# Nanobody design against a DUF2541 domain-containing protein

The target, a DUF2541 domain-containing protein from Sphingomonadales: MKILPFLVLSLGATALGTATAAQAQAGWRTVGYKTVSRGSDRDTINLRGNMRDRQIRVCALNRPIHFTRLTVRFQNGGVQDLPVRRILNAGTCTAPQKLNGQRRNIAAVNMTYSRFAPGTLPIIRVQAR

The starting nanobody: QVQLQESGGGLVQAGGSLRLSCAASGTIVSRNDMGWYRQAPGKQREWVAGIFTDGGTPYADFVKGRFTISRDNAKNTVFLQMNSLKPEDTAVYYCNRLNGYEKEDYYPWGKGTQVTVSS

Structure prediction before any mutation:
Amino acid sequence: MKILPFLVLSLGATALGTATAAQAQAGWRTVGYKTVSRGSDRDTINLRGNMRDRQIRVCALNRPIHFTRLTVRFQNGGVQDLPVRRILNAGTCTAPQKLNGQRRNIAAVNMTYSRFAPGTLPIIRVQAR
Amino acid sequence: QVQLQESGGGLVQAGGSLRLSCAASGTIVSRNDMGWYRQAPGKQREWVAGIFTDGGTPYADFVKGRFTISRDNAKNTVFLQMNSLKPEDTAVYYCNRLNGYEKEDYYPWGKGTQVTVSS
Repeated sequence: MKILPFLVLSLGATALGTATAAQAQAGWRTVGYKTVSRGSDRDTINLRGNMRDRQIRVCALNRPIHFTRLTVRFQNGGVQDLPVRRILNAGTCTAPQKLNGQRRNIAAVNMTYSRFAPGTLPIIRVQAR
Repeated sequence: QVQLQESGGGLVQAGGSLRLSCAASGTIVSRNDMGWYRQAPGKQREWVAGIFTDGGTPYADFVKGRFTISRDNAKNTVFLQMNSLKPEDTAVYYCNRLNGYEKEDYYPWGKGTQVTVSS
């Protein structure tokens, strides 16, 4: 990792305020994804998130999906319901949601869907930052 | 001001192969979920393949093992290797980052690259 020393520990003065600003700029990471199980109206994505995250969103990749319930389970216990909306179009995400308690380790996302006609199975991405 | 430039399309006979390239500037492709989309005349743009920041590479069902997405971080470029092409694959192909909230996460679309598969 030859870049960190060069990345200017010498700018230590800027680290005071800019570290917080840089955190606000952090991009979304895909922390899990799953193809919906055939014949099921619910599914769970178990996450390997060792990182403490502040926000989550759930994305439909290849076809529309209508979540009827979305629930986050945290590693230390606790559950947070996420707002569900009208149908989530293919290629879109839910609005970003702040995790209760600010920075949390996410253990799983539980999802319940409205029934869809047979065909291509939806692929769901979970993103966090 | 992200710019995406697709290339590598062309006319090919059924069963043939093409390799598409997506050169990006103003962003770092390895820090985004990236993907390929296609649009045939009179149809909506549809997702084809993705490459996630965690390395996952999901594909649309119609790909059926014929396409492979990859990226070269040094060139800041995403590729789509297309084998066993069928006339149904005829479309303009576009790259972009994968979806976000209310499409605000999409970069400006490039011109795309035309793929035409003759029978």

The site spans target strands carrying Thr30, Tyr33, Arg57, Cys93, Arg125 and Gln127, and loops carrying Leu61, Gly91 and Pro96. Numbering runs sequentially along each chain, and replacements are always in the nanobody. All structures and binding effects here come from a prediction model, not from laboratory tests.

1. The first variant, p.Asp33Ser with p.Lys103Pro, is predicted to weaken binding greatly. In CDR1, Asp33 forms a salt bridge with target Arg125 and hydrogen bonds with target Thr30 and Gln127, whereas Lys103 in CDR3 has no stable contact. The variant cannot be placed reliably, plausibly because serine lacks the charge to pair with arginine.

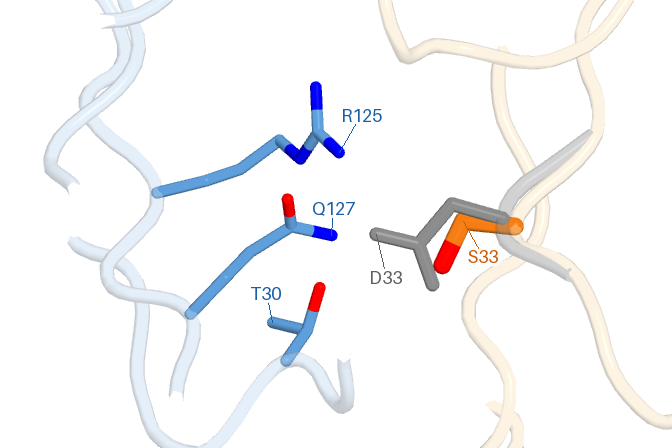
p.Asp33Ser overlaid on the earlier pose near Thr30, Arg125 and Gln127, with the old side chain gray, the new one orange and target residues blue. In every panel, a dashed line is a polar contact in that particular model; the description keeps to bonds found in a majority of the models.

2. Combining p.Asp33Leu and p.Leu98Gly is predicted to diminish binding sharply, leaving the pose uncertain. Leucine at 33 offers no polar group, while glycine removes the CDR3 side chain that rests against target Leu61 and Arg125. Either loss could be responsible.

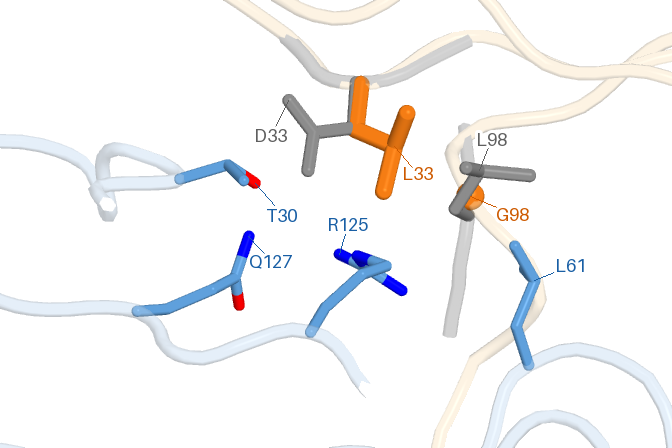
p.Asp33Leu and p.Leu98Gly overlaid on the earlier pose near target Thr30, Leu61, Arg125 and Gln127.

3. With p.Asp33Gln and p.Asp105Glu, binding is predicted to weaken greatly, and no dependable pose emerges. Asp105 has no lasting target contact, so suspicion falls on position 33: glutamine can form hydrogen bonds, but is longer and uncharged.

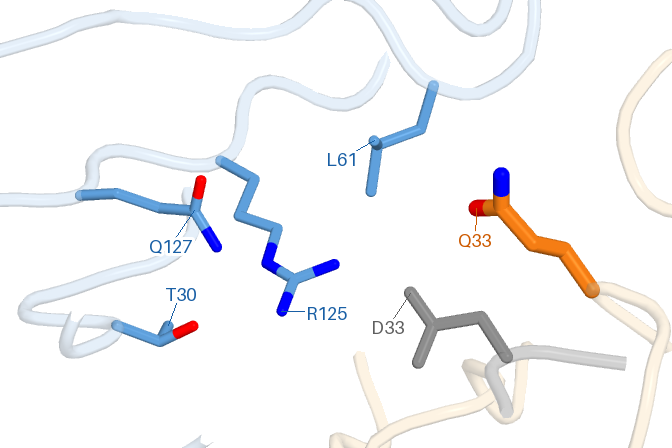
p.Asp33Gln beside target Thr30, Leu61, Arg125 and Gln127.

4. The CDR3 pair p.Asn99Ser and p.Tyr101Met is predicted to weaken binding. The pose moves, with Ser99 keeping asparagine's hydrogen bond to the target Gly91 backbone and bonding to target Arg125 through its own backbone. Where Tyr101 covers target Thr94, Ala95 and Pro96, methionine meets Thr92 and Cys93 instead, perhaps a poor trade for a broad ring.

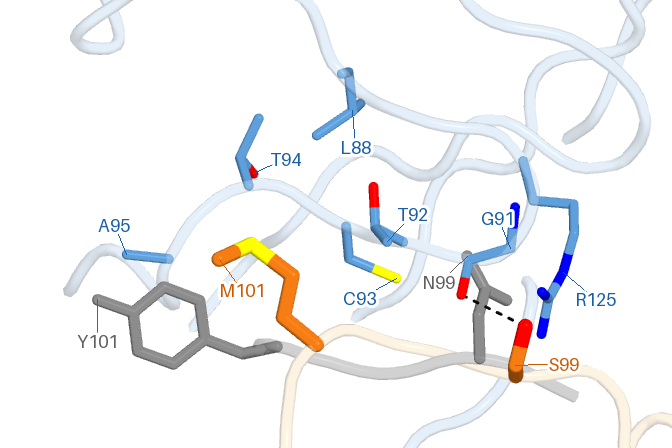
p.Asn99Ser and p.Tyr101Met near target Gly91, Thr92, Cys93, Thr94 and Arg125.

5. A large drop in binding is predicted for p.Asp33Ser with p.Tyr106Gly. Tyr106 makes no consistent target contact, though it could support CDR3. Serine at 33 again comes with an unresolved pose, now with a different partner replacement, which points toward the lost aspartate.

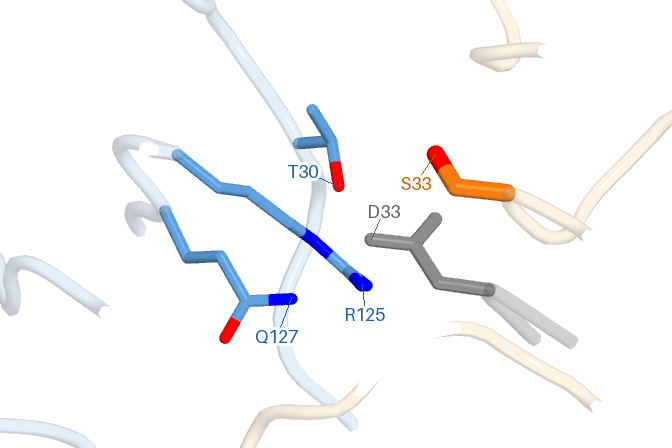
p.Asp33Ser beside target Thr30, Arg125 and Gln127.

6. Together, p.Leu98Asp and p.Gly100Glu are predicted to diminish binding severely, and the nanobody finds no convincing placement. Aspartate puts a charge where leucine meets the greasy target Leu61. Glutamate may also disturb the backbone hydrogen bond between Gly100 and target Cys93.

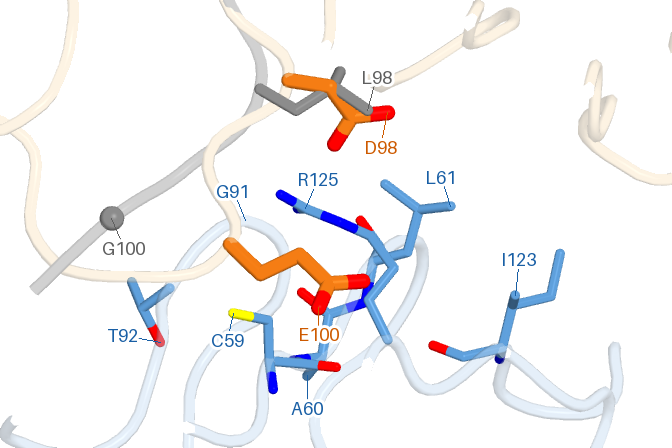
p.Leu98Asp and p.Gly100Glu overlaid on the earlier pose near target Leu61, Gly91 and Arg125.

7. At the same positions, p.Leu98Thr and p.Gly100Phe are predicted to weaken binding greatly. The pose is again uncertain. Threonine may be too short and polar to fill leucine's place against target Leu61, or phenylalanine may crowd the loop around target Gly91.

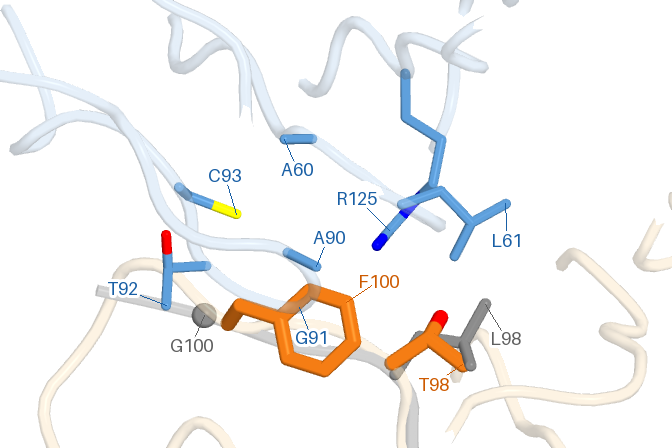
p.Leu98Thr and p.Gly100Phe overlaid on the earlier pose near target Leu61, Gly91, Cys93 and Arg125.

8. Introducing p.Asn99Asp and p.Tyr101Glu is predicted to diminish binding. In a shifted pose, Asp99 trades its target Gly91 contact for salt bridges to target Arg57 and Arg125 and a hydrogen bond to Gln127. Glu101, however, only grazes the target, so the new charge pairs may not repay the lost aromatic packing.

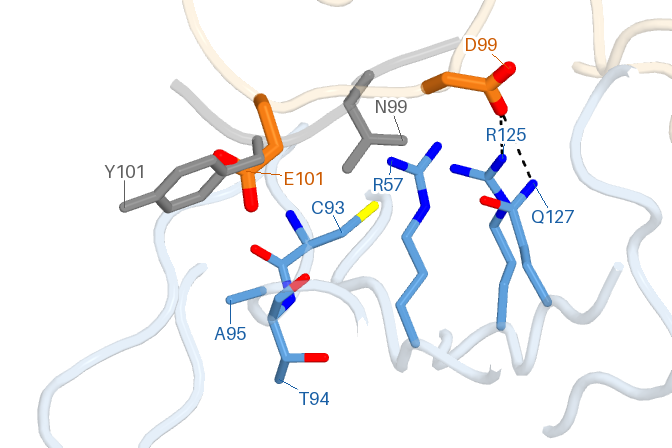
p.Asn99Asp and p.Tyr101Glu near target Arg57, Ala95, Arg125 and Gln127, with the old binder overlaid on the new pose.

9. In CDR2, p.Asp54Tyr with p.Tyr59Gly is predicted to weaken binding. Tyr54 presses against target Thr30, Tyr33 and Arg48, whereas aspartate only brushes Thr30 and Tyr33. Position 59 stays in faint contact with target Ile123. These contacts do not explain the decline, though removing Tyr59 might loosen the nanobody itself.

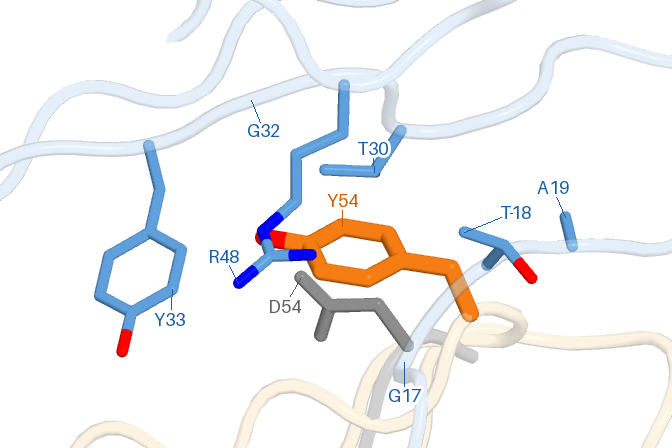
p.Asp54Tyr beside target Thr30, Tyr33 and Arg48.

10. The pairing of p.Arg31Ile and p.Asn99Gln is predicted to strengthen binding. Ile31 lightly touches target Trp28, where arginine has no stable partner. Gln99 still lies against target Gly91, exchanging the hydrogen bond there for one from its own backbone to target Arg125. Dropping a positive charge near an arginine-rich site may also help. Both replacements carry forward into the running best.

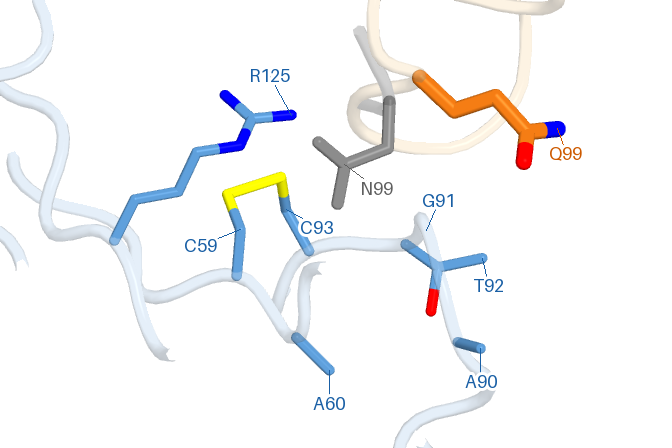
p.Asn99Gln among target Cys59, Gly91, Cys93 and Arg125.

11. On this new background, p.Asp33Gln and p.Thr53Tyr are predicted to diminish binding sharply. No trustworthy pose remains. Glutamine again removes the charge facing target Arg125, and tyrosine is probably too bulky to reproduce Thr53's hydrogen bond to the target Thr30 backbone.

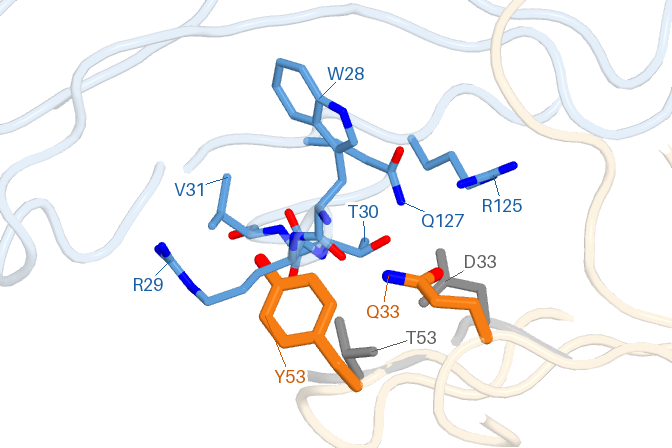
p.Asp33Gln and p.Thr53Tyr overlaid on the earlier pose near target Thr30, Arg125 and Gln127.

12. For p.Asp33Glu with p.Thr57Ala, binding is predicted to weaken greatly, with no well-defined pose. Thr57 in CDR2 merely skims target Tyr33. Glutamate keeps the negative charge at 33 but adds a carbon, suggesting that reach matters as well as charge.

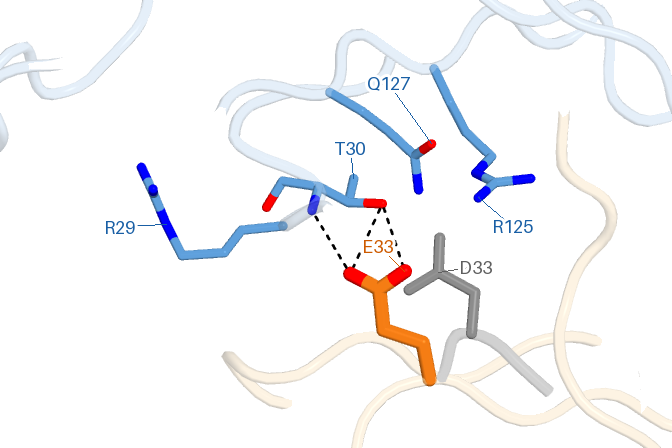
p.Asp33Glu beside target Arg29, Thr30, Arg125 and Gln127.

13. Making p.Thr53Ser and reverting position 99 with p.Gln99Asn is predicted to diminish binding greatly. Ser53 keeps the hydrogen bond to the target Thr30 backbone. Asn99 nestles against target Cys59 and Gly91 and bonds to Arg125 and the Ala60 and Gly91 backbones, while nanobody Tyr101 loses contact with target Cys93. The contacts hardly explain so large a drop.

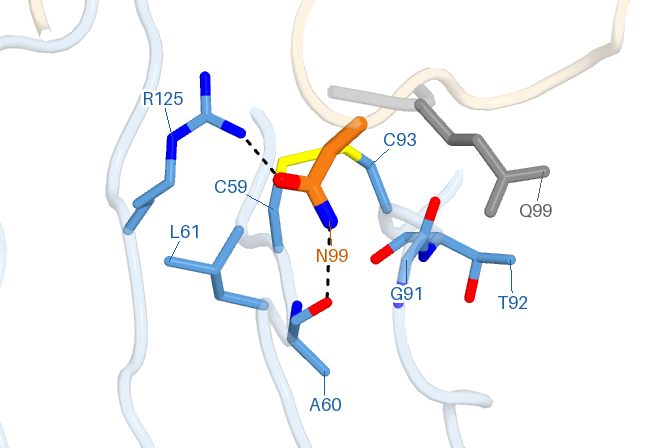
p.Gln99Asn among target Cys59, Ala60, Gly91 and Arg125.

14. The replacements p.Asp33Asn and p.Phe52Leu are predicted to weaken binding severely, leaving the placement in doubt. Asparagine has aspartate's shape without its charge. Leucine removes the CDR2 ring that lies against target Thr30, Tyr33 and Arg125, so both replacements may undermine the hold on that arginine.

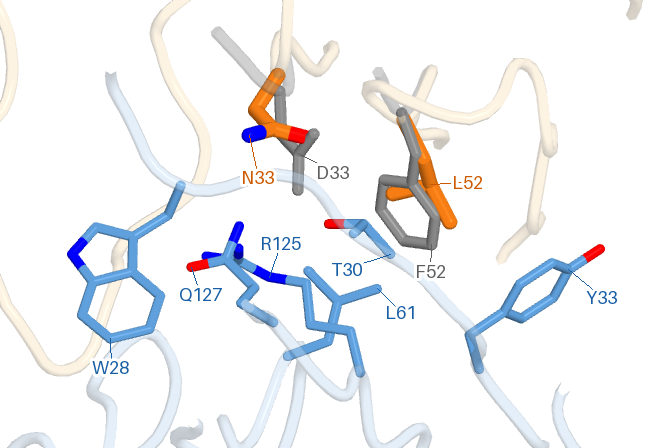
p.Asp33Asn and p.Phe52Leu overlaid on the earlier pose near target Thr30, Tyr33 and Arg125.

15. With p.Asp54Glu and p.Gly100His, the variant is predicted to boost binding. The pose shifts, and the longer Glu54 extends aspartate's contact with target Thr30 to Arg29, adding a hydrogen bond to the Thr30 backbone. His100 switches the backbone-to-backbone bond from target Cys93 to Gly91, so glycine is evidently dispensable here. Either could drive the gain, and both join the running best.

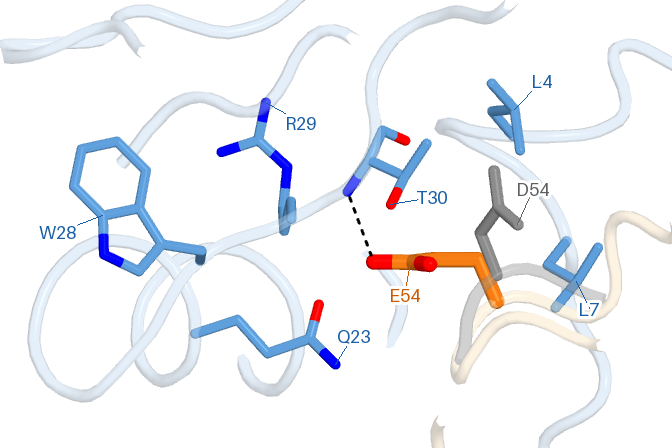
p.Asp54Glu near target Trp28, Arg29 and Thr30, with the old binder overlaid on the new pose.

16. Pairing p.Gln99Gly with p.Glu104Asp is predicted to diminish binding. In the running best, Gln99 now hydrogen bonds to target Arg125 and Gln127, and Glu104 forms a salt bridge with target Arg57. Shortening both side chains moves the pose and loses these links, probably for lack of reach, leaving Gly99 just grazing target Gly91.

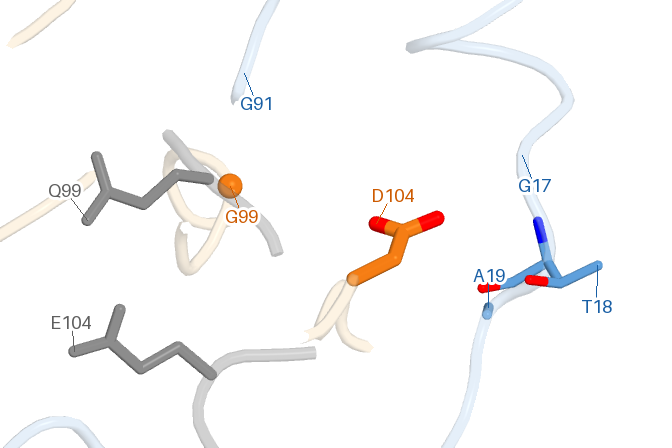
p.Gln99Gly and p.Glu104Asp with target Gly17, Thr18, Ala19 and Gly91, the old binder overlaid on the new pose.

The best design overall is variant 15, carrying p.Arg31Ile, p.Asp54Glu, p.Asn99Gln and p.Gly100His. It has a confidently modelled interface and is predicted to bind far more strongly than the start.

Its sequence: QVQLQESGGGLVQAGGSLRLSCAASGTIVSINDMGWYRQAPGKQREWVAGIFTEGGTPYADFVKGRFTISRDNAKNTVFLQMNSLKPEDTAVYYCNRLQHYEKEDYYPWGKGTQVTVSS

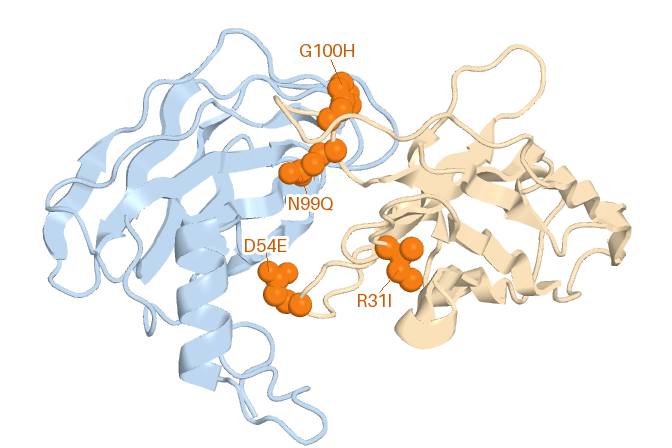
The final complex, with the target pale blue, the nanobody pale orange and side chains that differ from the start as orange spheres.

The predictions favor a binder that answers this target's arginines with well-placed acids. Nanobody Asp33 pairs with target Arg125, Glu104 with Arg57, and framework Asp61 with Arg38. Long polar side chains suit positions 54 and 99, where glutamate reaches the target Thr30 backbone and glutamine reaches target Arg125 and Gln127. His100 contributes a backbone bond to target Gly91.

Around these, the models favor rings: nanobody Phe52 against target Thr30, Tyr33, Leu61 and Arg125, Trp47 and Pro58 against target Ile123, and Tyr101 against target Pro96.

Above all, the predictions argue against replacing Asp33, even with glutamate or asparagine. They also discourage smaller or polar residues in place of Leu98, losing the rings at 52 and 101, and altering Thr53. Because every variant carries two replacements, each of these preferences remains an inference.